A surface that mixes oily and charged groups poses a chemical problem: a binder has to cover the hydrophobic side chains without stranding their polar neighbours away from water. Our target, an HD/PDEase domain-containing protein from the Terrabacteria group, presented such a site, with aromatic and aliphatic residues lying among glutamates and lysine.

Here is the target sequence: MFKEELIKEMKNYFGDDQRRIEHALQVTNYAERLIKLYQGDDINPEVIIYSAILHDIGIHQAEKKYNSPAGKYQEIEGPPIAKEILTSFDINKELIEEICQIIGHHHSPGTIKTTNFKLLYDADWLVNLPEEYGLENQKKPLAEVIDKIYLSDVAKSLAKSLFIKSFS

And here is the starting minibinder, 82 residues long: LFVLRRRPAEMSLTHFQVDEIMFRAAAEETDDPALHAVQAQLAAGVAEARKNGLTPDLNARLVALNERLMRLGAEVERRRRQ

Predicted structure:
């Protein structure tokens, strides 16, 4: 596995953009946690972990070309960049294609139905939900929100454990 | 009342679904008729987007409803503190 080398390439690409680097690392950490908790045999940890490291790699180009880091522009710009980075490693071509497909849809769930996609998507939302919403403010709809966002049972359980103060 | 920390440059259907849940819960804690009415419009728009897809026009309408709900929620909170 080329995890550390790929992280180095992601850091080199983002340069001094520490916010984007930190986000990618947090998503990677959650992806690894979900992999450990997941009990099925229909996942490929390399696909999930490499997708997590690179999922936002299109942001700088999206901002440059469209004046917007919006998800649809990231989905356009990310895959070619990820492909170029991944091709520099001895990674199976079929894995590179799957990683690029996941990155190309990571803001638009519903097209890719694989558990690899679901765990990447869920890892990203484990970071995004507390960043975008003030979860400390005790409102009881968090279980319903979590059930709406997350695609995998393992992520729903983890999110409830992390974010609901009195979950039992 | 809910708290938003950081909004993405473009709201996805998932964001509107989450906001709809949060505003429904907030509406249940107050009797403000305008907040209830606009929350019902957001819920209907989210249901339409789920059924028919999130077109640019529907996205713009949902953004506008979300912004109205944010303002109404702030006003309700201000009145509660007086």
């Amino acid at each position: 596995m080329f995890k550390e080398e790929l992280i180095k390439e992601m850091k080199n690409y983002f340069g001094d953009d520490q916010r984007r680097i930190e986000h990618a690392l947090q998503v990677t950490n959650y992806a690894e946690r979900l992999i450990k908790l997941y009990q099925g045999d229909d996942i490929n940890p390399e696909v999930i972990i490499y997708s997590a490291i690179l999922h936002d790699i299109g942001i700088h180009q999206a901002e440059k070309k469209y004046n917007s880091p919006a998800g649809k522009y990231q989905e356009i710009e990310g895959p070619p960049i990820a492909k170029e980075i991944l091709t520099s490693f001895d990674i199976n071509k079929e894995l590179i294609e799957e990683i690029c497909q996941i990155i190309g849809h990571h803001h638009s769930p519903g097209t890719i139905k694989t558990t690899n996609f679901k765990l990447l998507y869920d890892a990203d939302w484990l970071v995004n939900l507390p960043e975008e919403y003030g979860l400390e403010n005790q409102k009881k709809p968090l279980a319903e929100v979590i059930d709406k966002i997350y695609l995998s049972d393992v992520a729903k359980s983890l999110a409830k454990s992390l974010f609901i103060k009195s979950f039992s | 009342l809910f708290v938003l920390r950081r909004r993405p440059a473009e709201m996805s259907l998932t964001h509107f679904q989450v906001d709809e849940i949060m505003f429904r819960a907030a509406a249940e804690e107050t009797d403000d008729p305008a907040l209830h009415a606009v929350q019902a419009q957001l819920a209907a728009g989210v249901a339409e987007a789920r059924k028919n897809g999130l077109t640019p026009d529907l996205n713009a309408r949902l953004v506008a409803l979300n912004e109205r709900l944010m303002r109404l929620g702030a006003e309700v909170e201000r009145r509660r503190r007086q």

All structures and binding outcomes here were predicted, and none was measured. The binder met the target mainly through its opening loop and first helix. Each variant was built on, and compared with, the best design so far, which I'll call the template.

## Asp19Val

The Asp19Val variant was predicted to bind less tightly than the template. Asp19, in the binder's first helix, had made a hydrogen bond to target Tyr133. Valine's side chain cannot do that and found no lasting contact instead, which probably explains the loss.

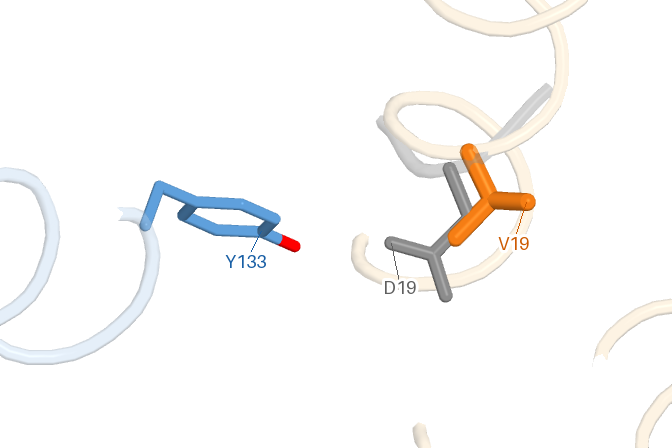
Asp19Val beside target Tyr133, with the old side chain gray, the new one orange and the target blue. Dashes in these pictures mark polar contacts in a single prediction; a bond that most other predictions lack is treated as absent in the text.

## His15Tyr and Gln17Tyr

When His15Tyr and Gln17Tyr were made in the first helix, predicted binding went down. Tyr15 still lay against target Trp125 and gained a backbone hydrogen bond with Tyr133, but histidine's bond to target Glu132 was gone. Tyr17 rested on target Lys148, as glutamine had. Binder Val3 also lost its backbone bond to target Gly134, so the added aromatic surface perhaps could not repay the lost polar pairing.

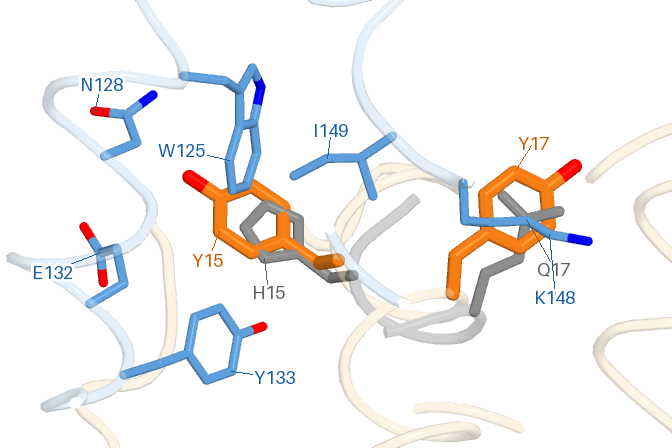
His15Tyr and Gln17Tyr with target Trp125, Glu132, Tyr133 and Lys148.

## Ser12Asp

With Ser12Asp introduced, the computed affinity rose. In the loop just before the first helix, serine had lacked a steady partner, whereas aspartate formed a hydrogen bond to target His107. A carboxylate reaches farther and is a good acceptor, which plausibly suited that histidine. This variant became the template.

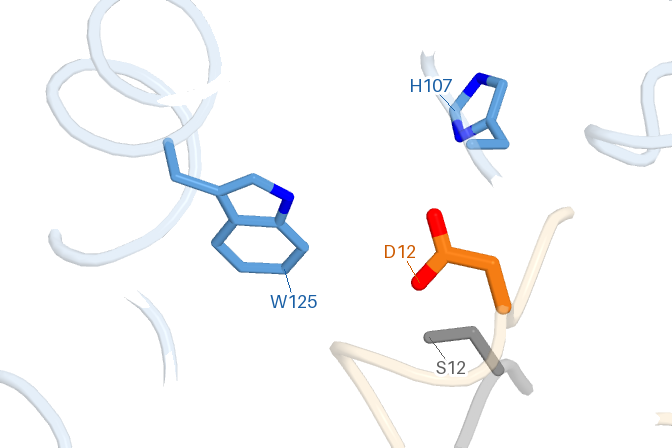
Ser12Asp near target His107 and Trp125.

## Leu4Tyr and Arg6Ala

For the variant with Leu4Tyr and Arg6Ala in the opening loop, modelled binding strength shrank sharply. Leu4 had leaned on target Tyr133. Arg6, although close to the like charge of target Arg19, had made a salt bridge to target Glu131 and a backbone bond to Glu132. Removing that charge may have hurt, but the variant could not be placed reliably, so the cause stayed open.

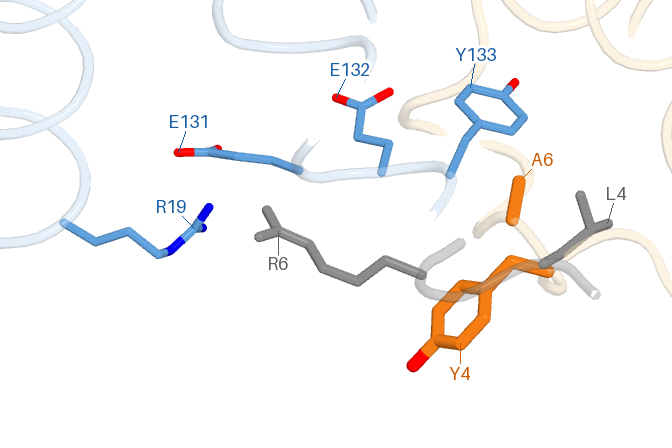
Leu4Tyr and Arg6Ala laid onto the template's pose, with target Arg19, Glu131, Glu132 and Tyr133.

## Thr14Tyr and Asp19Phe

Under Thr14Tyr and Asp19Phe, both in the first helix, the predicted interaction was strongly disfavoured. Thr14 had hydrogen-bonded to target Tyr121 while nestling against Trp125 and Ile149, and binder Asp19 had bonded to target Tyr133. No dependable arrangement emerged. Large rings may have crowded positions where compact polar groups had fitted.

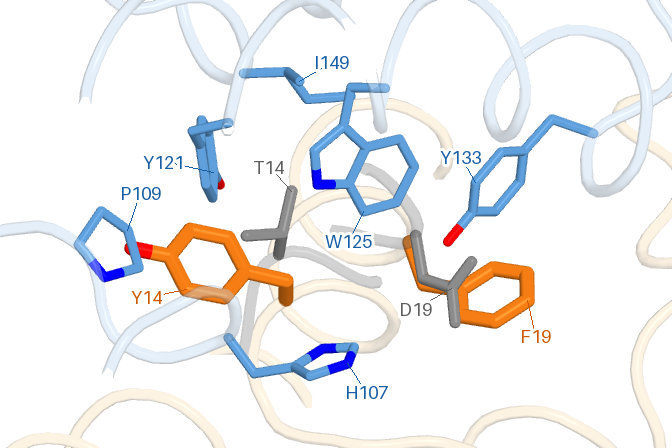
Thr14Tyr and Asp19Phe among target Tyr121, Trp125, Tyr133 and Ile149.

## Val18Leu and Glu29Asp

The variant carrying Val18Leu and Glu29Asp in the first helix was expected to bind far less tightly. Val18 had sat against target Tyr133, Val145 and Ile149, while binder Glu29 had no regular partner. That makes leucine's extra length my first suspect, although the replacements came together and the new complex was too uncertain to interpret.

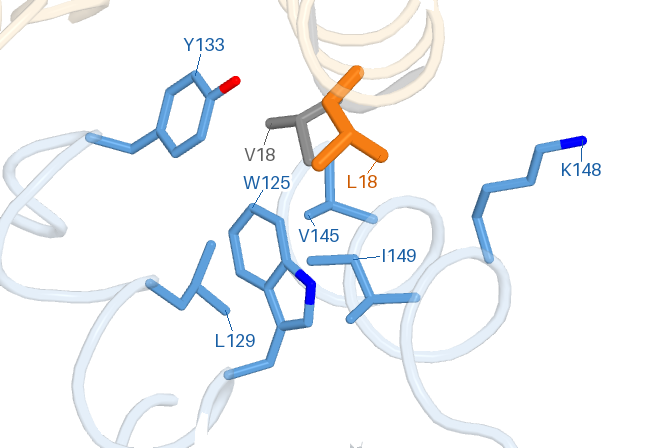
Val18Leu with target Leu129, Tyr133, Val145 and Ile149.

## Leu4Phe and Ala25Ile

When Leu4Phe and Ala25Ile were made, computed binding went down steeply. In the loop, phenylalanine kept leucine's contact with target Tyr133. In the helix, alanine had rested on target Pro141, but isoleucine only grazed it and Glu144, and binder Met22 lost hold of that proline too. Perhaps the branched side chain propped the helix away.

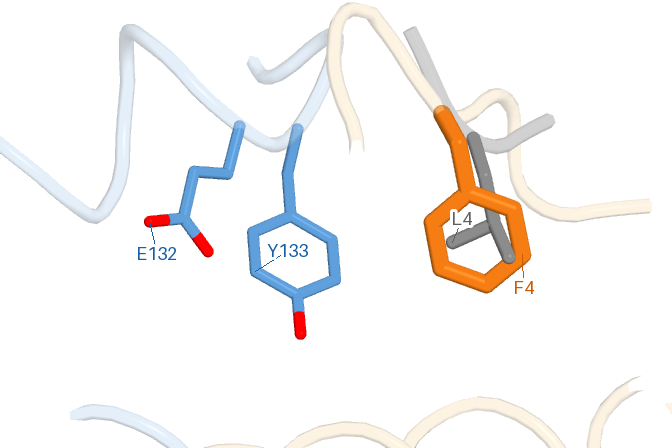
Leu4Phe beside target Glu132 and Tyr133.

## Asp19Asn and Ala25His

With Asp19Asn and Ala25His introduced in the first helix, the predicted affinity rose. Asparagine kept the hydrogen bond to target Tyr133 while shedding a negative charge. Histidine stayed against target Pro141 and added a hydrogen bond to Glu144. In the binder's loop, Arg5 gained contact with target Glu131, and Arg6 formed a salt bridge to target Glu132. Either replacement could have helped on this acidic surface, and both entered the template.

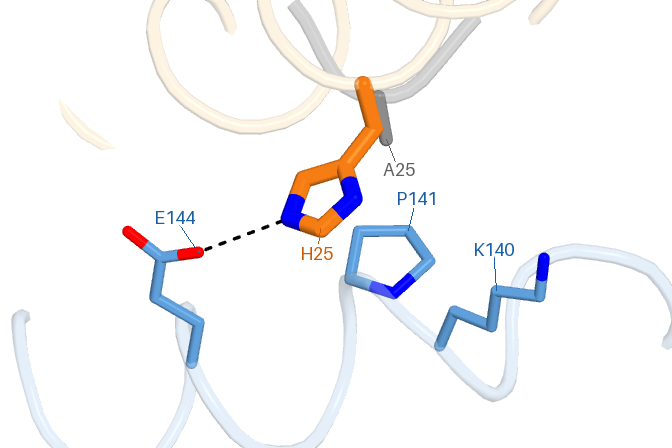
Ala25His with target Lys140, Pro141 and Glu144.

## Gln17Leu

For the Gln17Leu variant, modelled binding strength stayed about the same. Glutamine had only brushed target Lys148 and Ile149 from the helix. Leucine settled against them, and binder Asn19 gained packing with target Tyr133. The extra contact brought no clear benefit, so the template was unchanged.

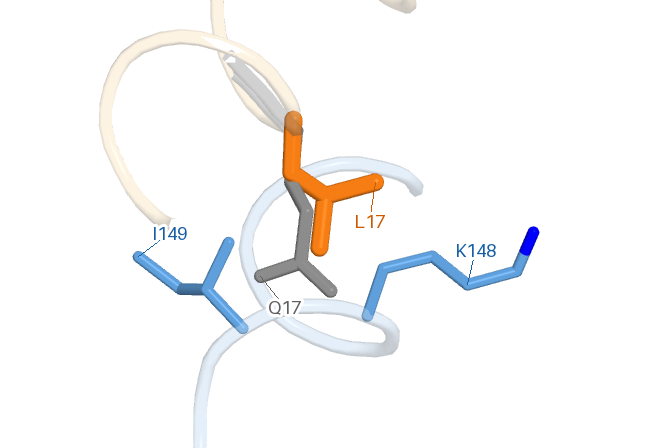
Gln17Leu next to target Lys148 and Ile149.

## Arg6His and Val18Phe

Under Arg6His and Val18Phe, the computed interaction was heavily disfavoured. His6 lost arginine's salt bridge to target Glu132, and binder Arg5 slipped off target Glu131. Phe18 touched the same target residues as valine had: Leu129, Tyr133, Val145 and Ile149. The loosened loop was the visible damage, though the larger ring may also have fitted poorly.

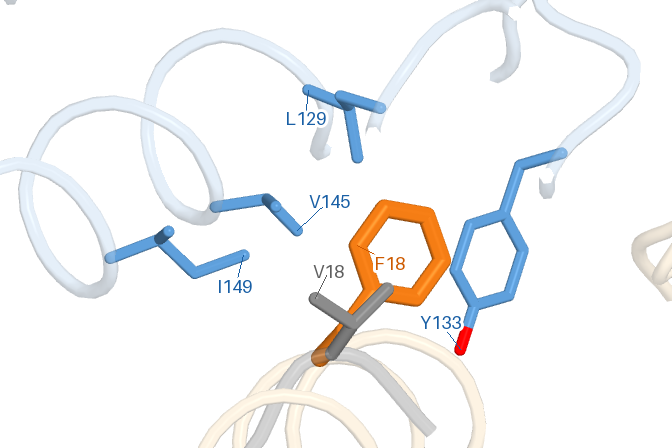
Val18Phe among target Leu129, Tyr133, Val145 and Ile149.

## Leu1Phe and Val18Met

The variant with Leu1Phe and Val18Met was predicted to bind much less tightly. The binder shifted, and Met18 met target Pro130 instead of valine's hydrophobic patch. At the chain's previously unengaged tip, Phe1 scarcely reached target His107. Binder Phe2 and Arg5 also let go of target Tyr133 and Glu131, respectively. The long methionine may have been unable to sit where valine had.

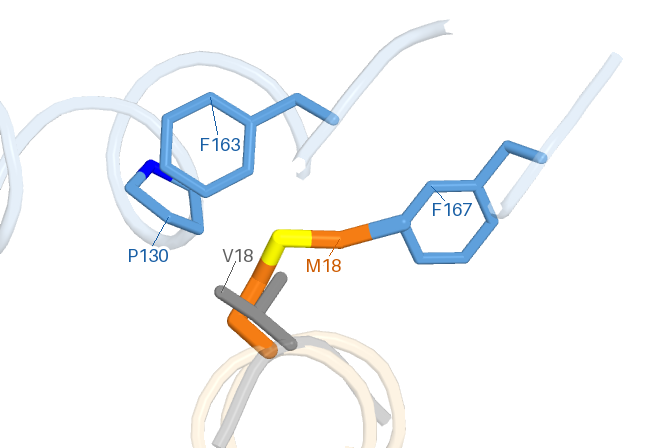
Val18Met with target Pro130, Phe163 and Phe167, the old binder laid onto the new pose.

## Val18Ile and Met22Arg

When Val18Ile and Met22Arg were made, expected binding dropped a long way. Met22, a helical turn beyond Val18, had lain against target Gln138 and Pro141. Arginine brought charge to that spot, and isoleucine added bulk at position 18. Either could have interfered, but there was no trustworthy placement to inspect.

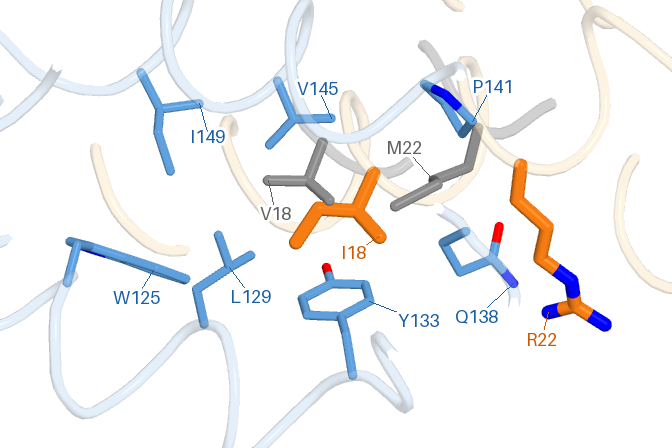
Val18Ile and Met22Arg laid onto the template's pose, with target Tyr133, Gln138, Pro141 and Val145.

## His15Lys and Val18Gly

With His15Lys and Val18Gly introduced, the modelled affinity fell greatly. His15 had offered a ring to target Trp125 and a hydrogen bond to Glu132. Lysine lacks that ring, while glycine removed valine's hydrophobic side chain and tends to destabilize helices. These were only likely causes, since the binder's position was unresolved.

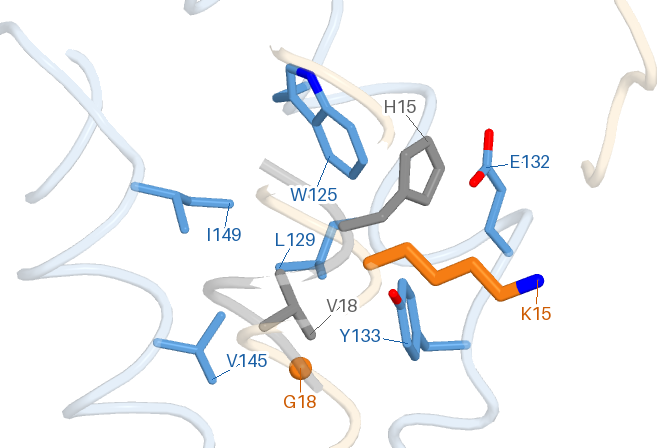
His15Lys and Val18Gly laid onto the template's pose, with target Trp125, Glu132, Tyr133 and Val145.

## Asp12Ala and Met22Trp

For the variant with Asp12Ala and Met22Trp, predicted binding strength shrank severely. Alanine still touched target His107 but lost the hydrogen bond. Tryptophan lay against target Pro141 and Leu142 as the binder shifted. Binder Thr14 parted from target Tyr121 and Ile149, and binder Arg5 from target Glu131. A lost anchor, a bulky indole or both could have driven the movement.

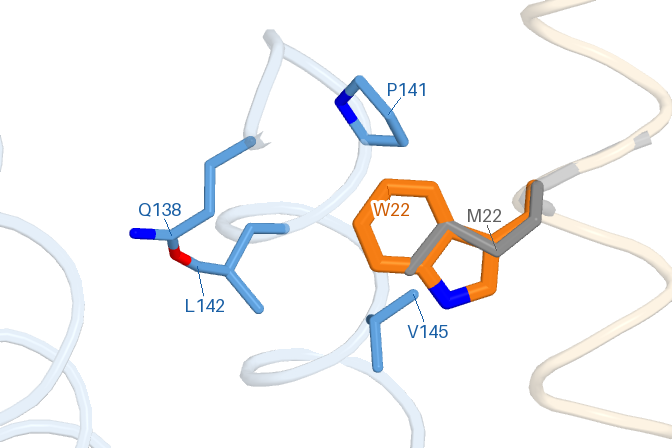
Met22Trp with target Gln138, Pro141, Leu142 and Val145.

## Val18Trp

Under Val18Trp alone, the modelled interaction was strongly disfavoured. Valine had fitted among target Leu129, Tyr133, Val145 and Ile149, whereas tryptophan gave no convincing complex. Here the loss could be assigned to position 18, and the simplest inference is that the patch had no room for so large a side chain.

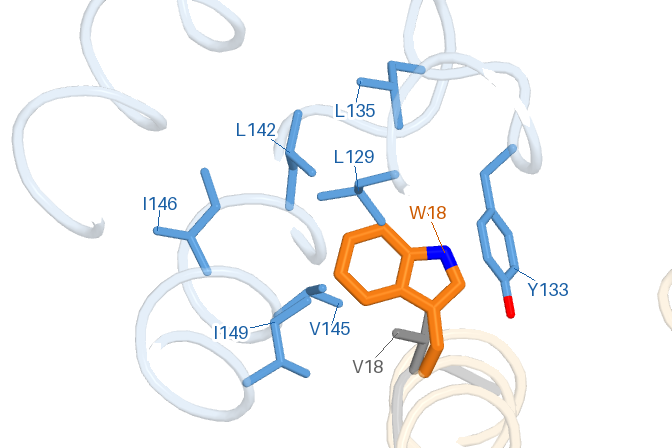
Val18Trp laid onto the template's pose, with target Leu129, Tyr133, Val145 and Ile149.

## Gln17Leu and Met22Phe

The variant combining Gln17Leu and Met22Phe was predicted to bind more tightly. Phe22 kept methionine's contacts with target Gln138 and Pro141 and extended to Tyr133 and Val145, although binder Arg5 stopped packing against target Glu131. Leu17, like glutamine, merely skimmed target Lys148 and Ile149. Because Gln17Leu alone had made little difference to this template, the gain probably came from the phenyl ring covering more hydrophobic surface. Both replacements were carried forward.

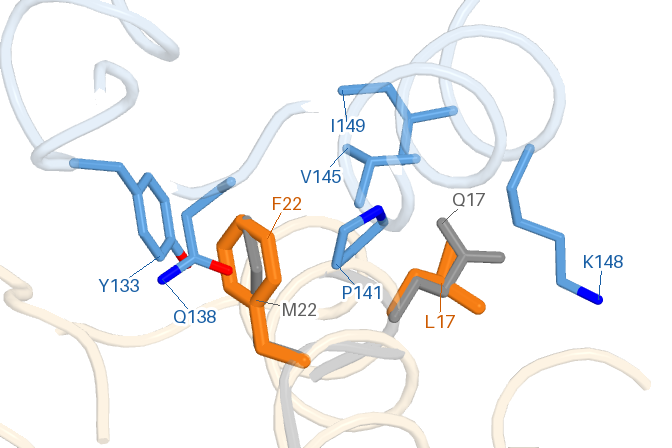
Met22Phe and Gln17Leu with target Tyr133, Gln138, Pro141, Val145, Lys148 and Ile149.

## Asn19Asp

When Asn19Asp restored the original residue, computed binding went down. Aspartate still bonded to target Tyr133, but contacts in the binder's loop changed. Arg5 and Glu10 gained packing, while Phe2 left target Tyr133, Leu4 left target Glu132, and Arg6 lost its salt bridge. A negative charge may have been unwelcome near the target's glutamates, and the template kept asparagine.

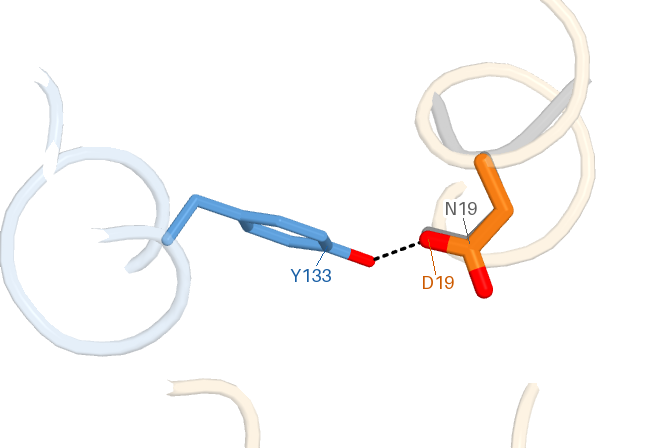
Asn19Asp beside target Tyr133.

## Glu10Thr

With Glu10Thr introduced in the loop, the predicted affinity fell. Both side chains rested on target Pro69, though binder His15 lost contact with target Tyr133. The contacts did not clearly explain this result. Glutamate stayed.

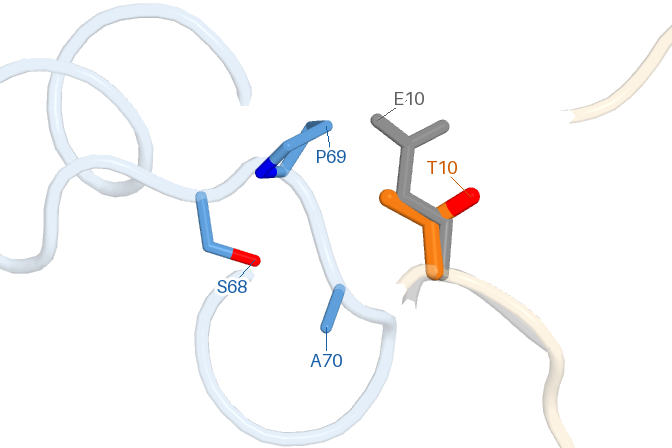
Glu10Thr near target Ser68, Pro69 and Ala70.

## The design and the site

The best design overall came from the variant combining Gln17Leu and Met22Phe, and it also carried Ser12Asp, Asp19Asn and Ala25His. It was predicted to bind far better than the starting binder, with a confidently modelled interface.

Here is its sequence: LFVLRRRPAEMDLTHFLVNEIFFRHAAEETDDPALHAVQAQLAAGVAEARKNGLTPDLNARLVALNERLMRLGAEVERRRRQ

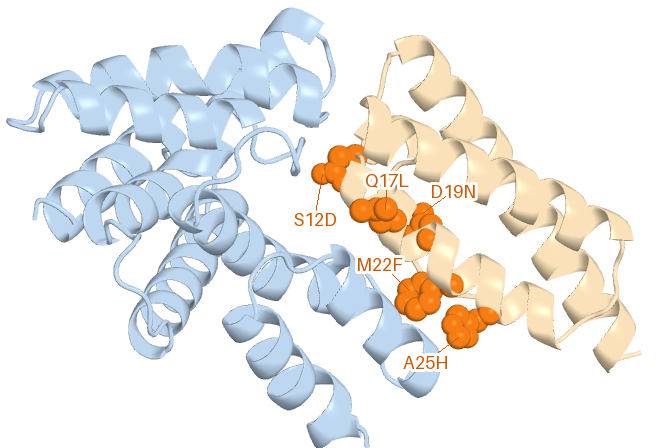
The whole final complex, with the target pale blue, the binder pale orange and side chains that differ from the start as orange spheres.

So what did this target want? The predictions favoured a helix with a closely fitted hydrophobic centre: a compact valine at binder position 18 against target Leu129, Tyr133, Val145 and Ile149, with binder Ile21 and Phe22 extending the cover over target Pro141. Position 17 accepted glutamine or leucine.

Around that centre, they favoured matched hydrogen bonds, from binder Asp12 to target His107 and from neutral Asn19 to target Tyr133. Less directly tested were the bonds from Thr14 to target Tyr121, His15 to target Glu132 and His25 to target Glu144, and the salt bridges from binder Arg6 and Arg24 to those glutamates.

The predictions argued against valine or aspartate at position 19, threonine at 10 and, above all, disturbing Val18. Every variant that replaced it fared far worse, although only tryptophan was tested alone. With similar caution about paired replacements, I would avoid removing Arg6, placing tryptophan or arginine at 22, or placing isoleucine at 25.